Interviewer: The target is the sterol carrier protein from Thermoproteus: MPSNSSAFRPTQDWLAEVCRSISAEKAPPELSIVATEVPWEPSGHITLYFRFENGRCIEAKLLQGKIISRYTLSARYEDLLRIMEGRLSPFAAVPLGKLKIEKGTLGELADYMPLALEIVEAARDSAKNFS

The starting antibody Fv, numbered sequentially along its heavy (HC) and light (LC) chains, is: VH: EVQLVESGGGLVQPGGSLRLSCAASGFIFGKYEIHWVRQSPGKGLEWVARIIIMINRKRYADSVKGRFTISADTSKNTAYLQMNSLRAEDTAIYYCSRTAFEPVDILAYWGQGTLVTVSS VL: DIQMTQSPILLSASVGDRVTITCRASQDIGYELAWYQQRTNGSPRLLIYSSNNLASGVPSRFSGSRSGTDFTLTISSLQPEDEADYYCQQFFFYPYTFGAGTKVEIK

Predicted complex (target, then binder):
């Protein structure tokens, strides 16, 4: 098994497995998580895009570039990897300025904190399958 | 001030049951993970179980899977470890521990422990 | 399961000495290792996380380092209150596993 701390790169297959594992009581219809300063991407940006129905992830796409949806968060690539690997809690990432709200209200996004933890738990488990 | 206080340990016969409690204070209980770790002379420190409280996601060591159940009650700021079908090798001091935010998986705070003795 | 091999089992040193404890992981765990102190009749206390980061409230005489799968805890100038058992723990992959411990005694 390769180490998940140094070599992991998000892939579509990884993201599809993450999506299959998510189950939350509340989710927005769509969510974009934009990674900035991506060293292997010419535009410097990728987007983890999720669609939800009834608290289930029904679609997730790894997109090139900065793709804005109704609810959009952003983070530097290295910080996003730390969050997805469970090394930095979403509860700390926002006040530290490492996860920013690009679109959406704080009140609405606070209601989705359980979803954020579900995404991180699924991402950690899936990373072990693909690393 | 973060505090974790374990209780519920005692002497029990093999095949018996005990319920351990971990009463928490000084932090927002639902934002963290709670882990149980046990310590015995034969096996040293051994991770047992953890719960992500807000989403009720649980993991167990293979040695206790199917016999132990971790849970949490946010209205009481208390985590629990239900231990069934106890065996001699479950004899240990049981600690609860709260994680941190960076990294999440670190066992940053520990209670004082509660002794469980399984003996016929 | 990832095994953590800790040495020495027992270390006897004088106040002011520099002491070093080592821990070897059975596979690559990156930097995902923590060090704990446990005094007699006490609970484990986090000293170092992620291999080389000092936990809040821990004296600066404690430090950690990594070389591949070998990890080191160093106490630069041993103090009387440092007499304790010391444990390493990996948090790379479940189940989390601990070293067997190193007892540090003051001569």
């Amino acid at each position: 098994m390769p180490s998940n701390s140094s070599a992991f790169r998000p892939t579509q297959d990884w993201l599809a497995e993450v999506c299959r594992s998510i189950s939350a009581e509340k989710a927005p219809p769509e969510l974009s998580i934009v990674a900035t300063e991506v060293p292997w991407e010419p535009s410097g940006h990728i987007t983890l895009y999720f669609r939800f129905e009834n608290g289930r992830c029904i679609e997730a796409k790894l997109l090139q570039g900065k793709i804005i949806s109704r609810y959009t968060l952003s983070a530097r690539y290295e910080d996003l990897l730390r969050i997805m690997e469970g090394r930095l809690s979403p509860f700390a990432a926002v006040p530290l300025g490492k996860l920013k709200i690009e679109k959406g209200t704080l009140g609405e996004l606070a209601d989705y904190m359980p979803l954020a933890l579900e995404i991180v738990e699924a991402a950690r488990d899936s990373a072990k399958n693909f690393s | 001030e973060v505090q974790l206080v374990e209780s519920g340990g005692g002497l029990v016969q093999p095949g018996g049951s005990l319920r351990l409690s971990c009463a928490a204070s000084g932090f927002i209980f639902g934002k963290y993970e709670i882990h149980w770790v046990r310590q015995s002379p034969g096996k040293g420190l051994e991770w047992v179980a953890r719960i992500i409280i807000m989403i009720n996601r649980k993991r167990y060591a293979d040695s206790v899977k199917g016999r132990f159940t971790i849970s949490a009650d946010t209205s009481k700021n208390t985590a629990y470890l239900q231990m069934n079908s106890l065996r001699a090798e479950d004899t240990a001091i049981y600690y609860c521990s709260r994680t941190a935010f960076e990294p999440v998986d670190i066992l940053a705070y520990w209670g004082q422990g509660t002794l469980v003795t399984v003996s016929s | 399961d990832i095994q953590m091999t800790q040495s020495p089992i027992l270390l006897s040193a004088s106040v002011g000495d520099r002491v070093t404890i080592t821990c070897r992981a059975s596979q690559d765990i990156g930097y995902e290792l923590a060090w704990y102190q446990q005094r007699t009749n006490g609970s484990p206390r986090l000293l170092i996380y992620s291999s080389n980061n000092l936990a809040s409230g821990v004296p600066s005489r404690f430090s950690g380092s990594r070389s591949g799968t070998d990890f080191t805890l160093t106490i630069s100038s041993l103090q009387p209150e440092d007499e304790a058992d010391y444990y390493c723990q990996q948090f790379f992959f479940y189940p989390y596993t601990f070293g067997a411990g190193t007892k540090v005694e003051i001569k």

Designer: All structures and outcomes here are computed predictions, not measurements.

Interviewer: The first design is HC Arg59Ile/LC Asp28Gln. Arg59 forms a salt bridge with target Asp125, while Asp28 has no steady contact. Is predicted binding stronger or weaker than at the start?

Designer: Much weaker, with no reliable pose. Isoleucine cannot pair with aspartate, a plausible cause, though the two mutations aren't separated.

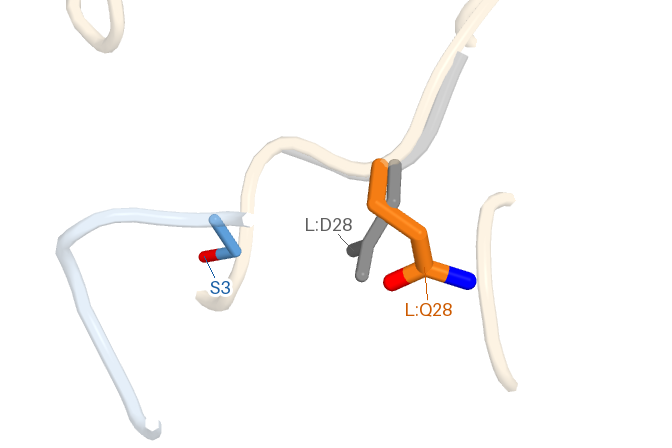
LC Asp28Gln overlaid on the earlier pose near target Ser3, with the old side chain gray, the new orange and target residues blue. Each close-up shows one of several predicted models, with close polar atoms joined by dashes; only those that persist from model to model count as bonds in the text.

Interviewer: In HC Arg57Tyr/LC Gly30Glu, Arg57 pairs with target Glu118 and Gly30 has no regular partner. Which way does predicted binding move?

Designer: Sharply downward, and the binding mode is uncertain. Losing a positive charge beside an acidic patch may be responsible.

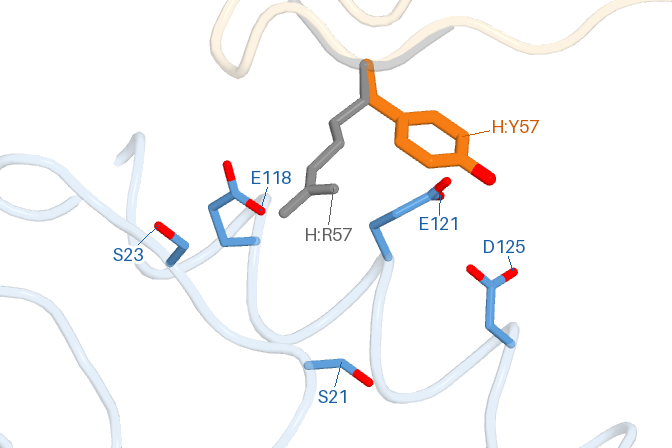
HC Arg57Tyr overlaid on the earlier pose, with target Glu118, Glu121 and Asp125.

Interviewer: HC Lys31 rests against target Phe91. Should Lys31Gln go into affinity maturation?

Designer: Yes, it is predicted to boost binding and becomes the best design so far. Glutamine keeps that contact, and target Lys128 gains a salt bridge with HC Asp105 and a hydrogen bond from the LC Phe91 backbone. A neutral side chain may suit the aromatic neighbour better, but the gains elsewhere have no obvious explanation.

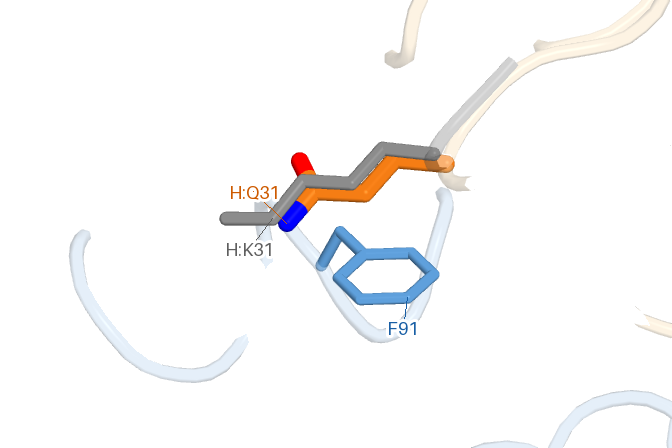
HC Lys31Gln beside target Phe91.

Interviewer: HC Arg59Leu/LC Gly30Thr replaces the partner of target Asp125 and a glycine without lasting contacts. Stronger or weaker?

Designer: Far weaker in the prediction, which finds no convincing pose. Again a hydrophobic side chain replaces Arg59, suggesting its charge matters.

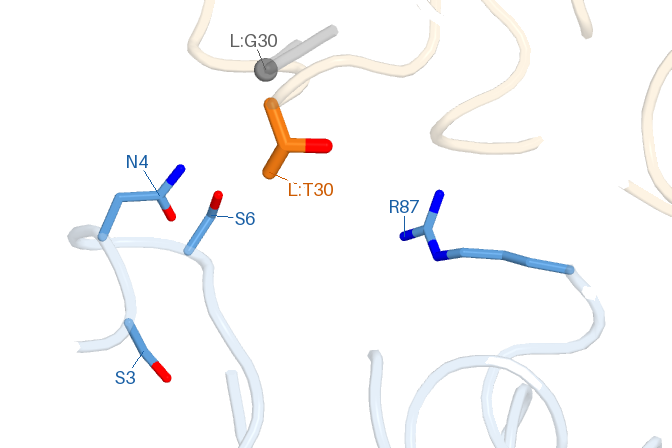
LC Gly30Thr with target Ser3, Asn4, Ser6 and Arg87.

Interviewer: Next is HC Phe101Leu/Pro103Gly, in CDR-H3. Phe101 packs against target Ser89, Phe91 and Ala92, with a backbone hydrogen bond to Ser89. Pro103 touches target Arg87. Where does binding go?

Designer: Predicted binding falls steeply, and the placement is unreliable. Leucine offers less surface than the ring, and glycine may loosen the loop. Either could contribute.

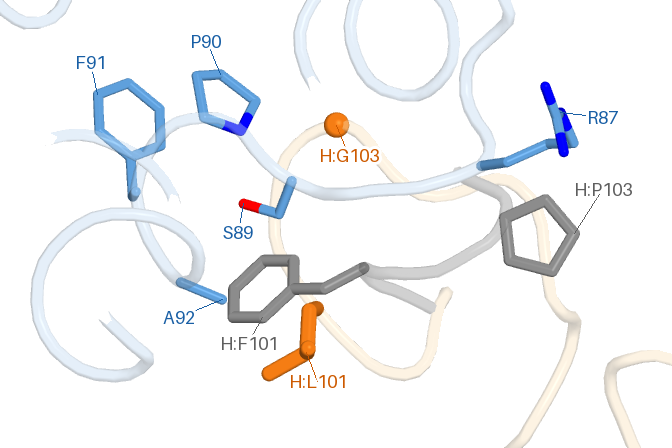
HC Phe101Leu/Pro103Gly with target Arg87, Ser89, Phe91 and Ala92.

Interviewer: What about HC Arg57Gln/Val104Ile? Arg57 pairs with target Glu118 and leans on Glu121. Val104 contacts target Gly86, Leu88 and Ser89, bonding backbone to backbone with Gly86. Worth including?

Designer: No, it is predicted to undermine binding severely, leaving no trustworthy pose. Glutamine can hydrogen-bond but lacks the charge for a salt bridge, which may be the problem.

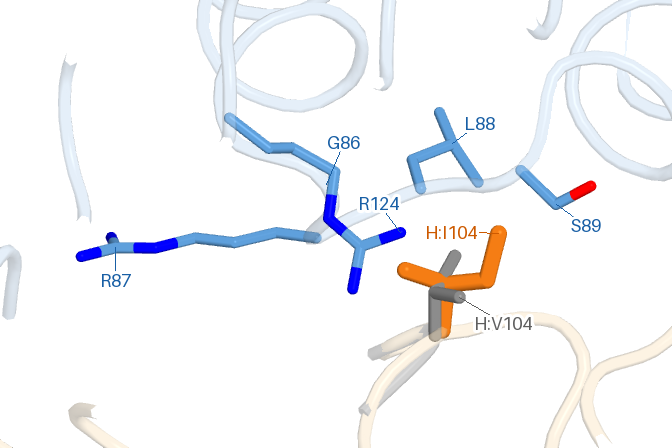
HC Val104Ile overlaid on the earlier pose, with target Gly86, Leu88 and Ser89.

Interviewer: HC Arg57Met/Arg59Glu changes the partners of target Glu118 and Asp125 together. Is that a stronger or weaker binder?

Designer: A much weaker one, computationally, with no dependable orientation. One positive charge disappears and the other reverses, so the acidic helix probably repels the new glutamate.

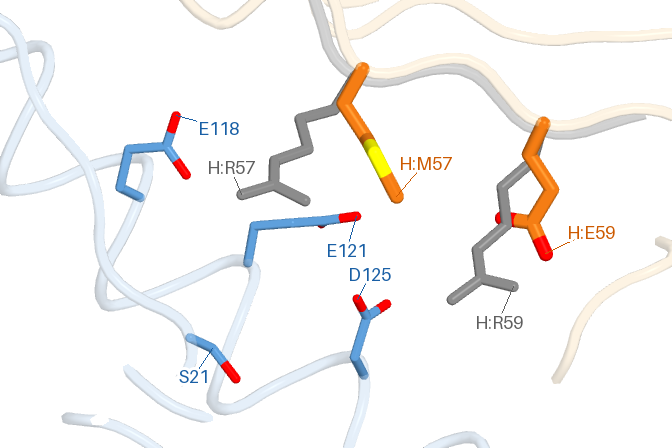
HC Arg57Met/Arg59Glu overlaid on the earlier pose, with target Glu118, Glu121 and Asp125.

Interviewer: HC Phe101Ile/Glu102Lys alters the ring beside target Phe91 and a glutamate now lying against target Leu88. Up or down?

Designer: Far down, and the predicted complex is uncertain. The aromatic ring is gone, and lysine may be unwelcome near target Arg82, which paired with Glu102 in the starting design.

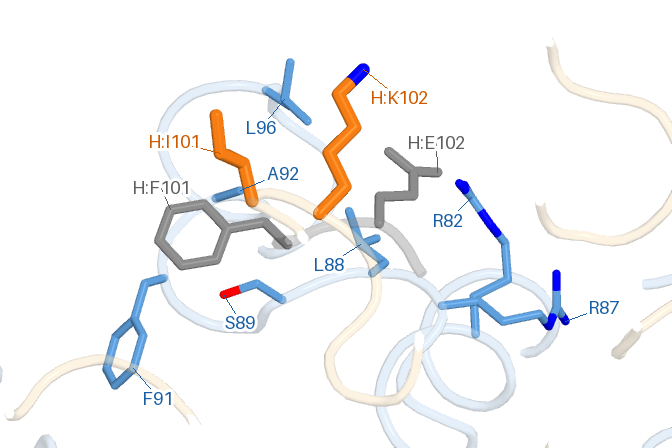
HC Phe101Ile/Glu102Lys with target Arg82, Leu88, Ser89 and Phe91.

Interviewer: HC Arg57Lys/Val104Ile changes the partner of target Glu118 and the valine on the target's Gly86 loop. Should it go forward?

Designer: Yes, predicted binding improves, making this the best design so far. Lys57 keeps the Glu118 bridge, and Ile104 keeps the Gly86 backbone bond and its packing on Gly86 and Ser89. Some contacts drop away, including HC Met54 with target Met113 and the two recently gained with target Lys128, so the improvement is hard to explain. But Ile104 also accompanied Gln57, and that contrast points to a need for positive charge at 57.

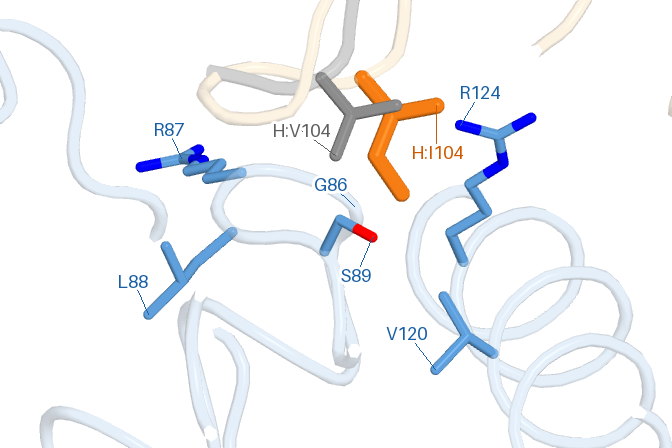
HC Val104Ile with target Gly86, Leu88, Ser89 and Val120.

Interviewer: Building on that comes HC Tyr32Phe/Ile104Thr. Tyr32 has no consistent contact, and Ile104 holds target Gly86 and Ser89. Stronger or weaker?

Designer: Predicted to be weaker. Phe32 still has no partner. Thr104 touches target Gly86, Leu88 and Ser89 and hydrogen-bonds to Gly86, but the backbone-to-backbone bond is gone. A polar side chain may fit less well, although Phe32 could share the blame.

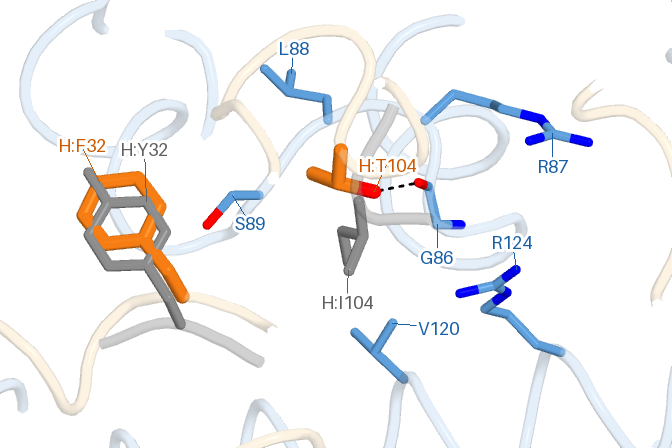
HC Tyr32Phe/Ile104Thr with target Gly86, Leu88 and Ser89.

Interviewer: HC Ile104Pro changes only that residue, with its backbone bond to target Gly86. Which direction?

Designer: Strongly downward in the model. Proline packs against target Arg87, Leu88 and Ser89, but has no amide hydrogen to donate, and the Gly86 bond vanishes. HC Phe101 also loses its hold on Ser89, suggesting the loop shifts. New contacts elsewhere, including an HC Asp105 bridge to target Arg87, don't compensate.

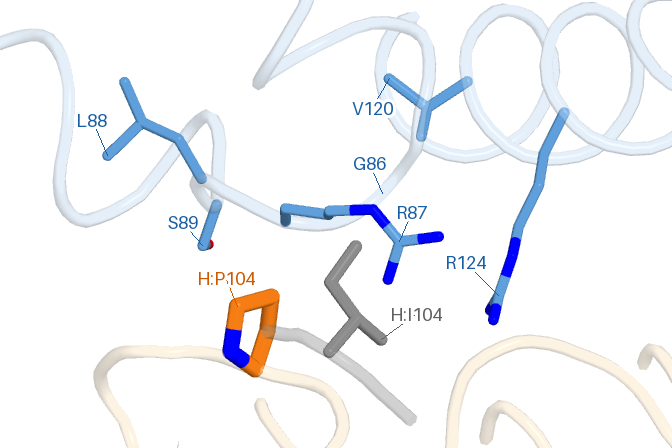
HC Ile104Pro with target Gly86, Arg87, Leu88 and Ser89.

Interviewer: In LC Glu32Leu/Tyr49Phe, Glu32 currently pairs with target Lys128, while framework Tyr49 makes no stable contact. Does this belong in maturation?

Designer: It's optional, since predicted binding is about the same, and it isn't carried forward. Neither new residue engages the target, so that salt bridge appears dispensable, perhaps because it is exposed to water.

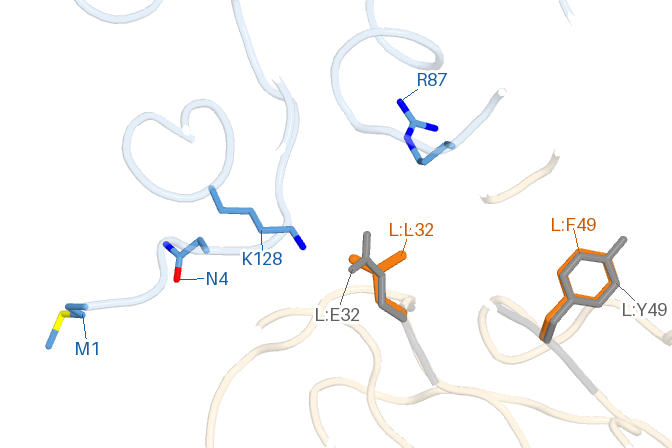
LC Glu32Leu/Tyr49Phe with target Arg87 and Lys128.

Interviewer: HC Ile104Leu puts an isomer at the contact with target Gly86 and Ser89. Stronger or weaker?

Designer: Weaker, by prediction. Leucine touches both residues, and HC Met54 regains target Met113, but the Gly86 hydrogen bond is lost. Branching next to the backbone, as in valine and isoleucine, may help align that bond. Threonine branches there too, but is polar.

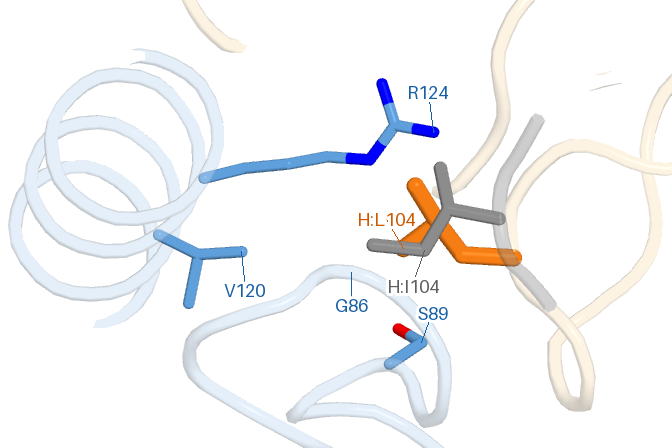
HC Ile104Leu with target Gly86, Ser89, Val120 and Arg124.

Interviewer: HC Lys57Glu/Pro103Ser replaces the partners of target Glu118 and Arg87. How does binding move?

Designer: It is expected to drop a long way, with no credible pose. Glutamate would face another glutamate, and serine may leave CDR-H3 less rigid.

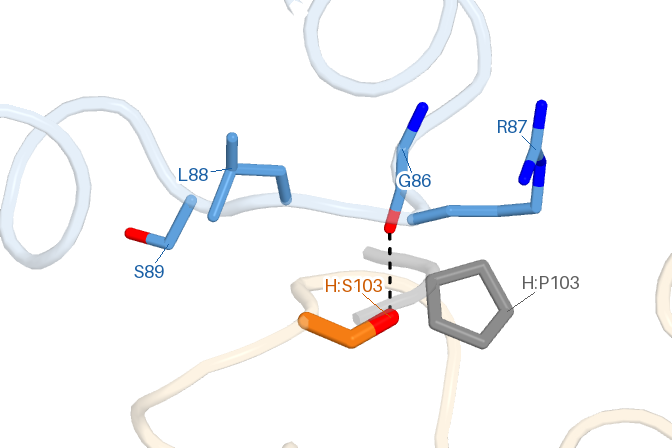
HC Pro103Ser with target Gly86, Arg87, Leu88 and Ser89.

Interviewer: Consider LC Ser51Ala/Phe92His. Ser51 has no persistent contact, and the Phe92 backbone hydrogen-bonds to target Lys128. Should these go in?

Designer: Yes, they are predicted to strengthen binding, and this becomes the best design so far. His92 keeps the bond and also packs against Lys128, where a polar ring may fit better. Ala51 makes no steady contact, but an indirect contribution remains possible.

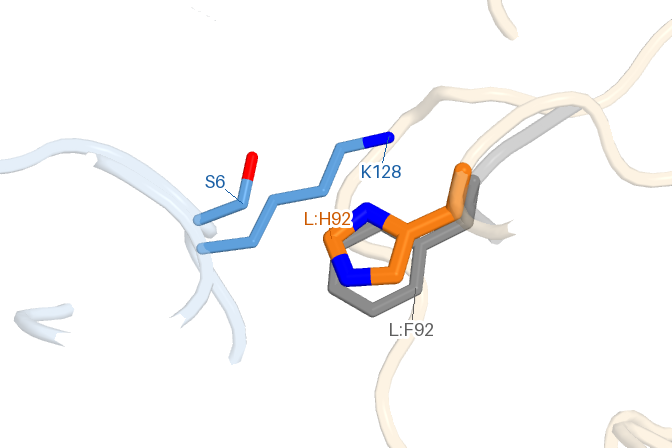
LC Phe92His with target Ser6 and Lys128.

Interviewer: Then HC Met54Leu/LC Phe91Tyr. Met54 sits among target Phe91, Met113, Pro114 and Leu117, while LC Phe91 only grazes target Lys128. Stronger or weaker?

Designer: Neither. It is predicted to be about on par and isn't kept. Leu54 loses Met113 but retains the rest, apparently enough hydrophobic contact. Tyr91 likewise just brushes Lys128.

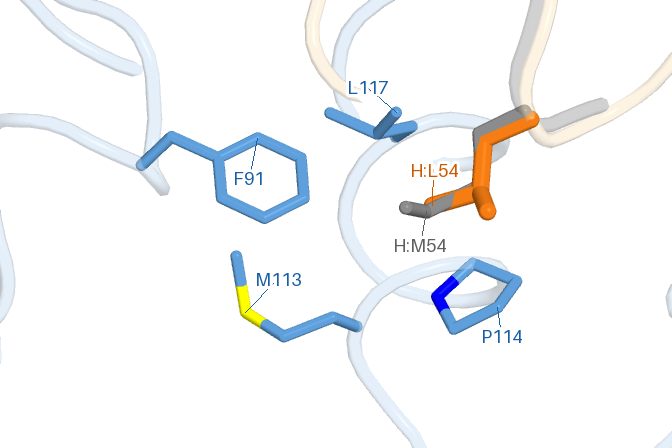
HC Met54Leu with target Phe91, Met113, Pro114 and Leu117.

Interviewer: HC Met54Ile/Phe101Thr changes two residues that both pack against target Phe91. Which way does it go?

Designer: Far downward in the prediction, with the pose unresolved. Threonine is small and polar for this hydrophobic surface, and isoleucine may reach it less well than methionine. Their effects can't be separated.

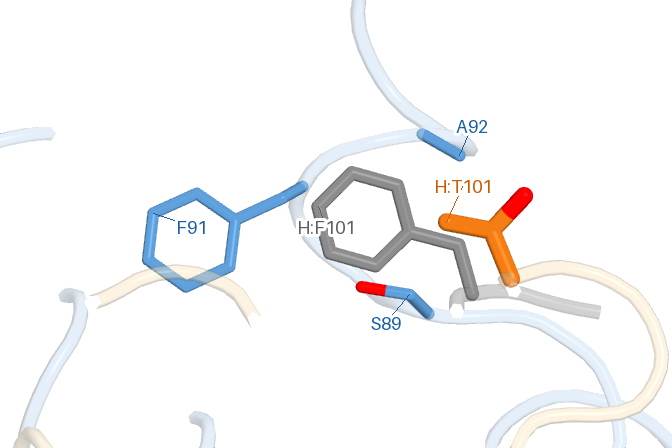
HC Phe101Thr with target Ser89, Phe91 and Ala92.

Interviewer: So which design is best overall?

Designer: The one combining HC Lys31Gln/Arg57Lys/Val104Ile with LC Ser51Ala/Phe92His. It has a confidently modelled interface and is predicted to bind far better than the start.

Its sequence is: VH: EVQLVESGGGLVQPGGSLRLSCAASGFIFGQYEIHWVRQSPGKGLEWVARIIIMINKKRYADSVKGRFTISADTSKNTAYLQMNSLRAEDTAIYYCSRTAFEPIDILAYWGQGTLVTVSS VL: DIQMTQSPILLSASVGDRVTITCRASQDIGYELAWYQQRTNGSPRLLIYSANNLASGVPSRFSGSRSGTDFTLTISSLQPEDEADYYCQQFHFYPYTFGAGTKVEIK

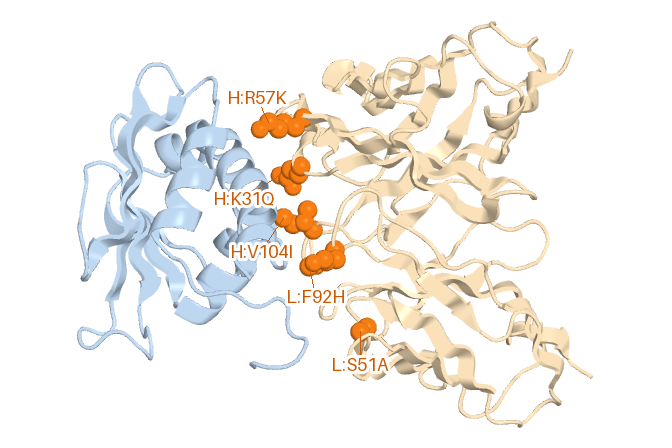
The final complex, with the target pale blue, the binder pale orange and side chains that differ from the start as orange spheres.

Interviewer: What does this target want from a binder?

Designer: The predictions favor positive charges facing the target's acidic Glu118, Glu121 and Asp125, supplied by HC Arg50, Lys57 and Arg59. Conversely, HC Glu102 and Asp105 meet target Arg82 and Arg124.

The target's hydrophobic patch around Phe91, Pro114 and Leu117 takes HC Met54, Ile55 and Phe101. Leucine seems tolerated at 54, and neutral glutamine is preferred to lysine at HC 31. Along the target's Gly86 to Ser89 loop, the models favor backbone hydrogen bonds from HC 101 and 104, with a hydrophobic, beta-branched residue such as isoleucine at 104. LC His92 and Phe93 cover target Lys128.

They argue against removing or reversing the charge at HC 57 or 59, and against proline, leucine or probably threonine at 104. Replacing HC Phe101 or Pro103 also looks risky, though those changes only ever came paired with another mutation.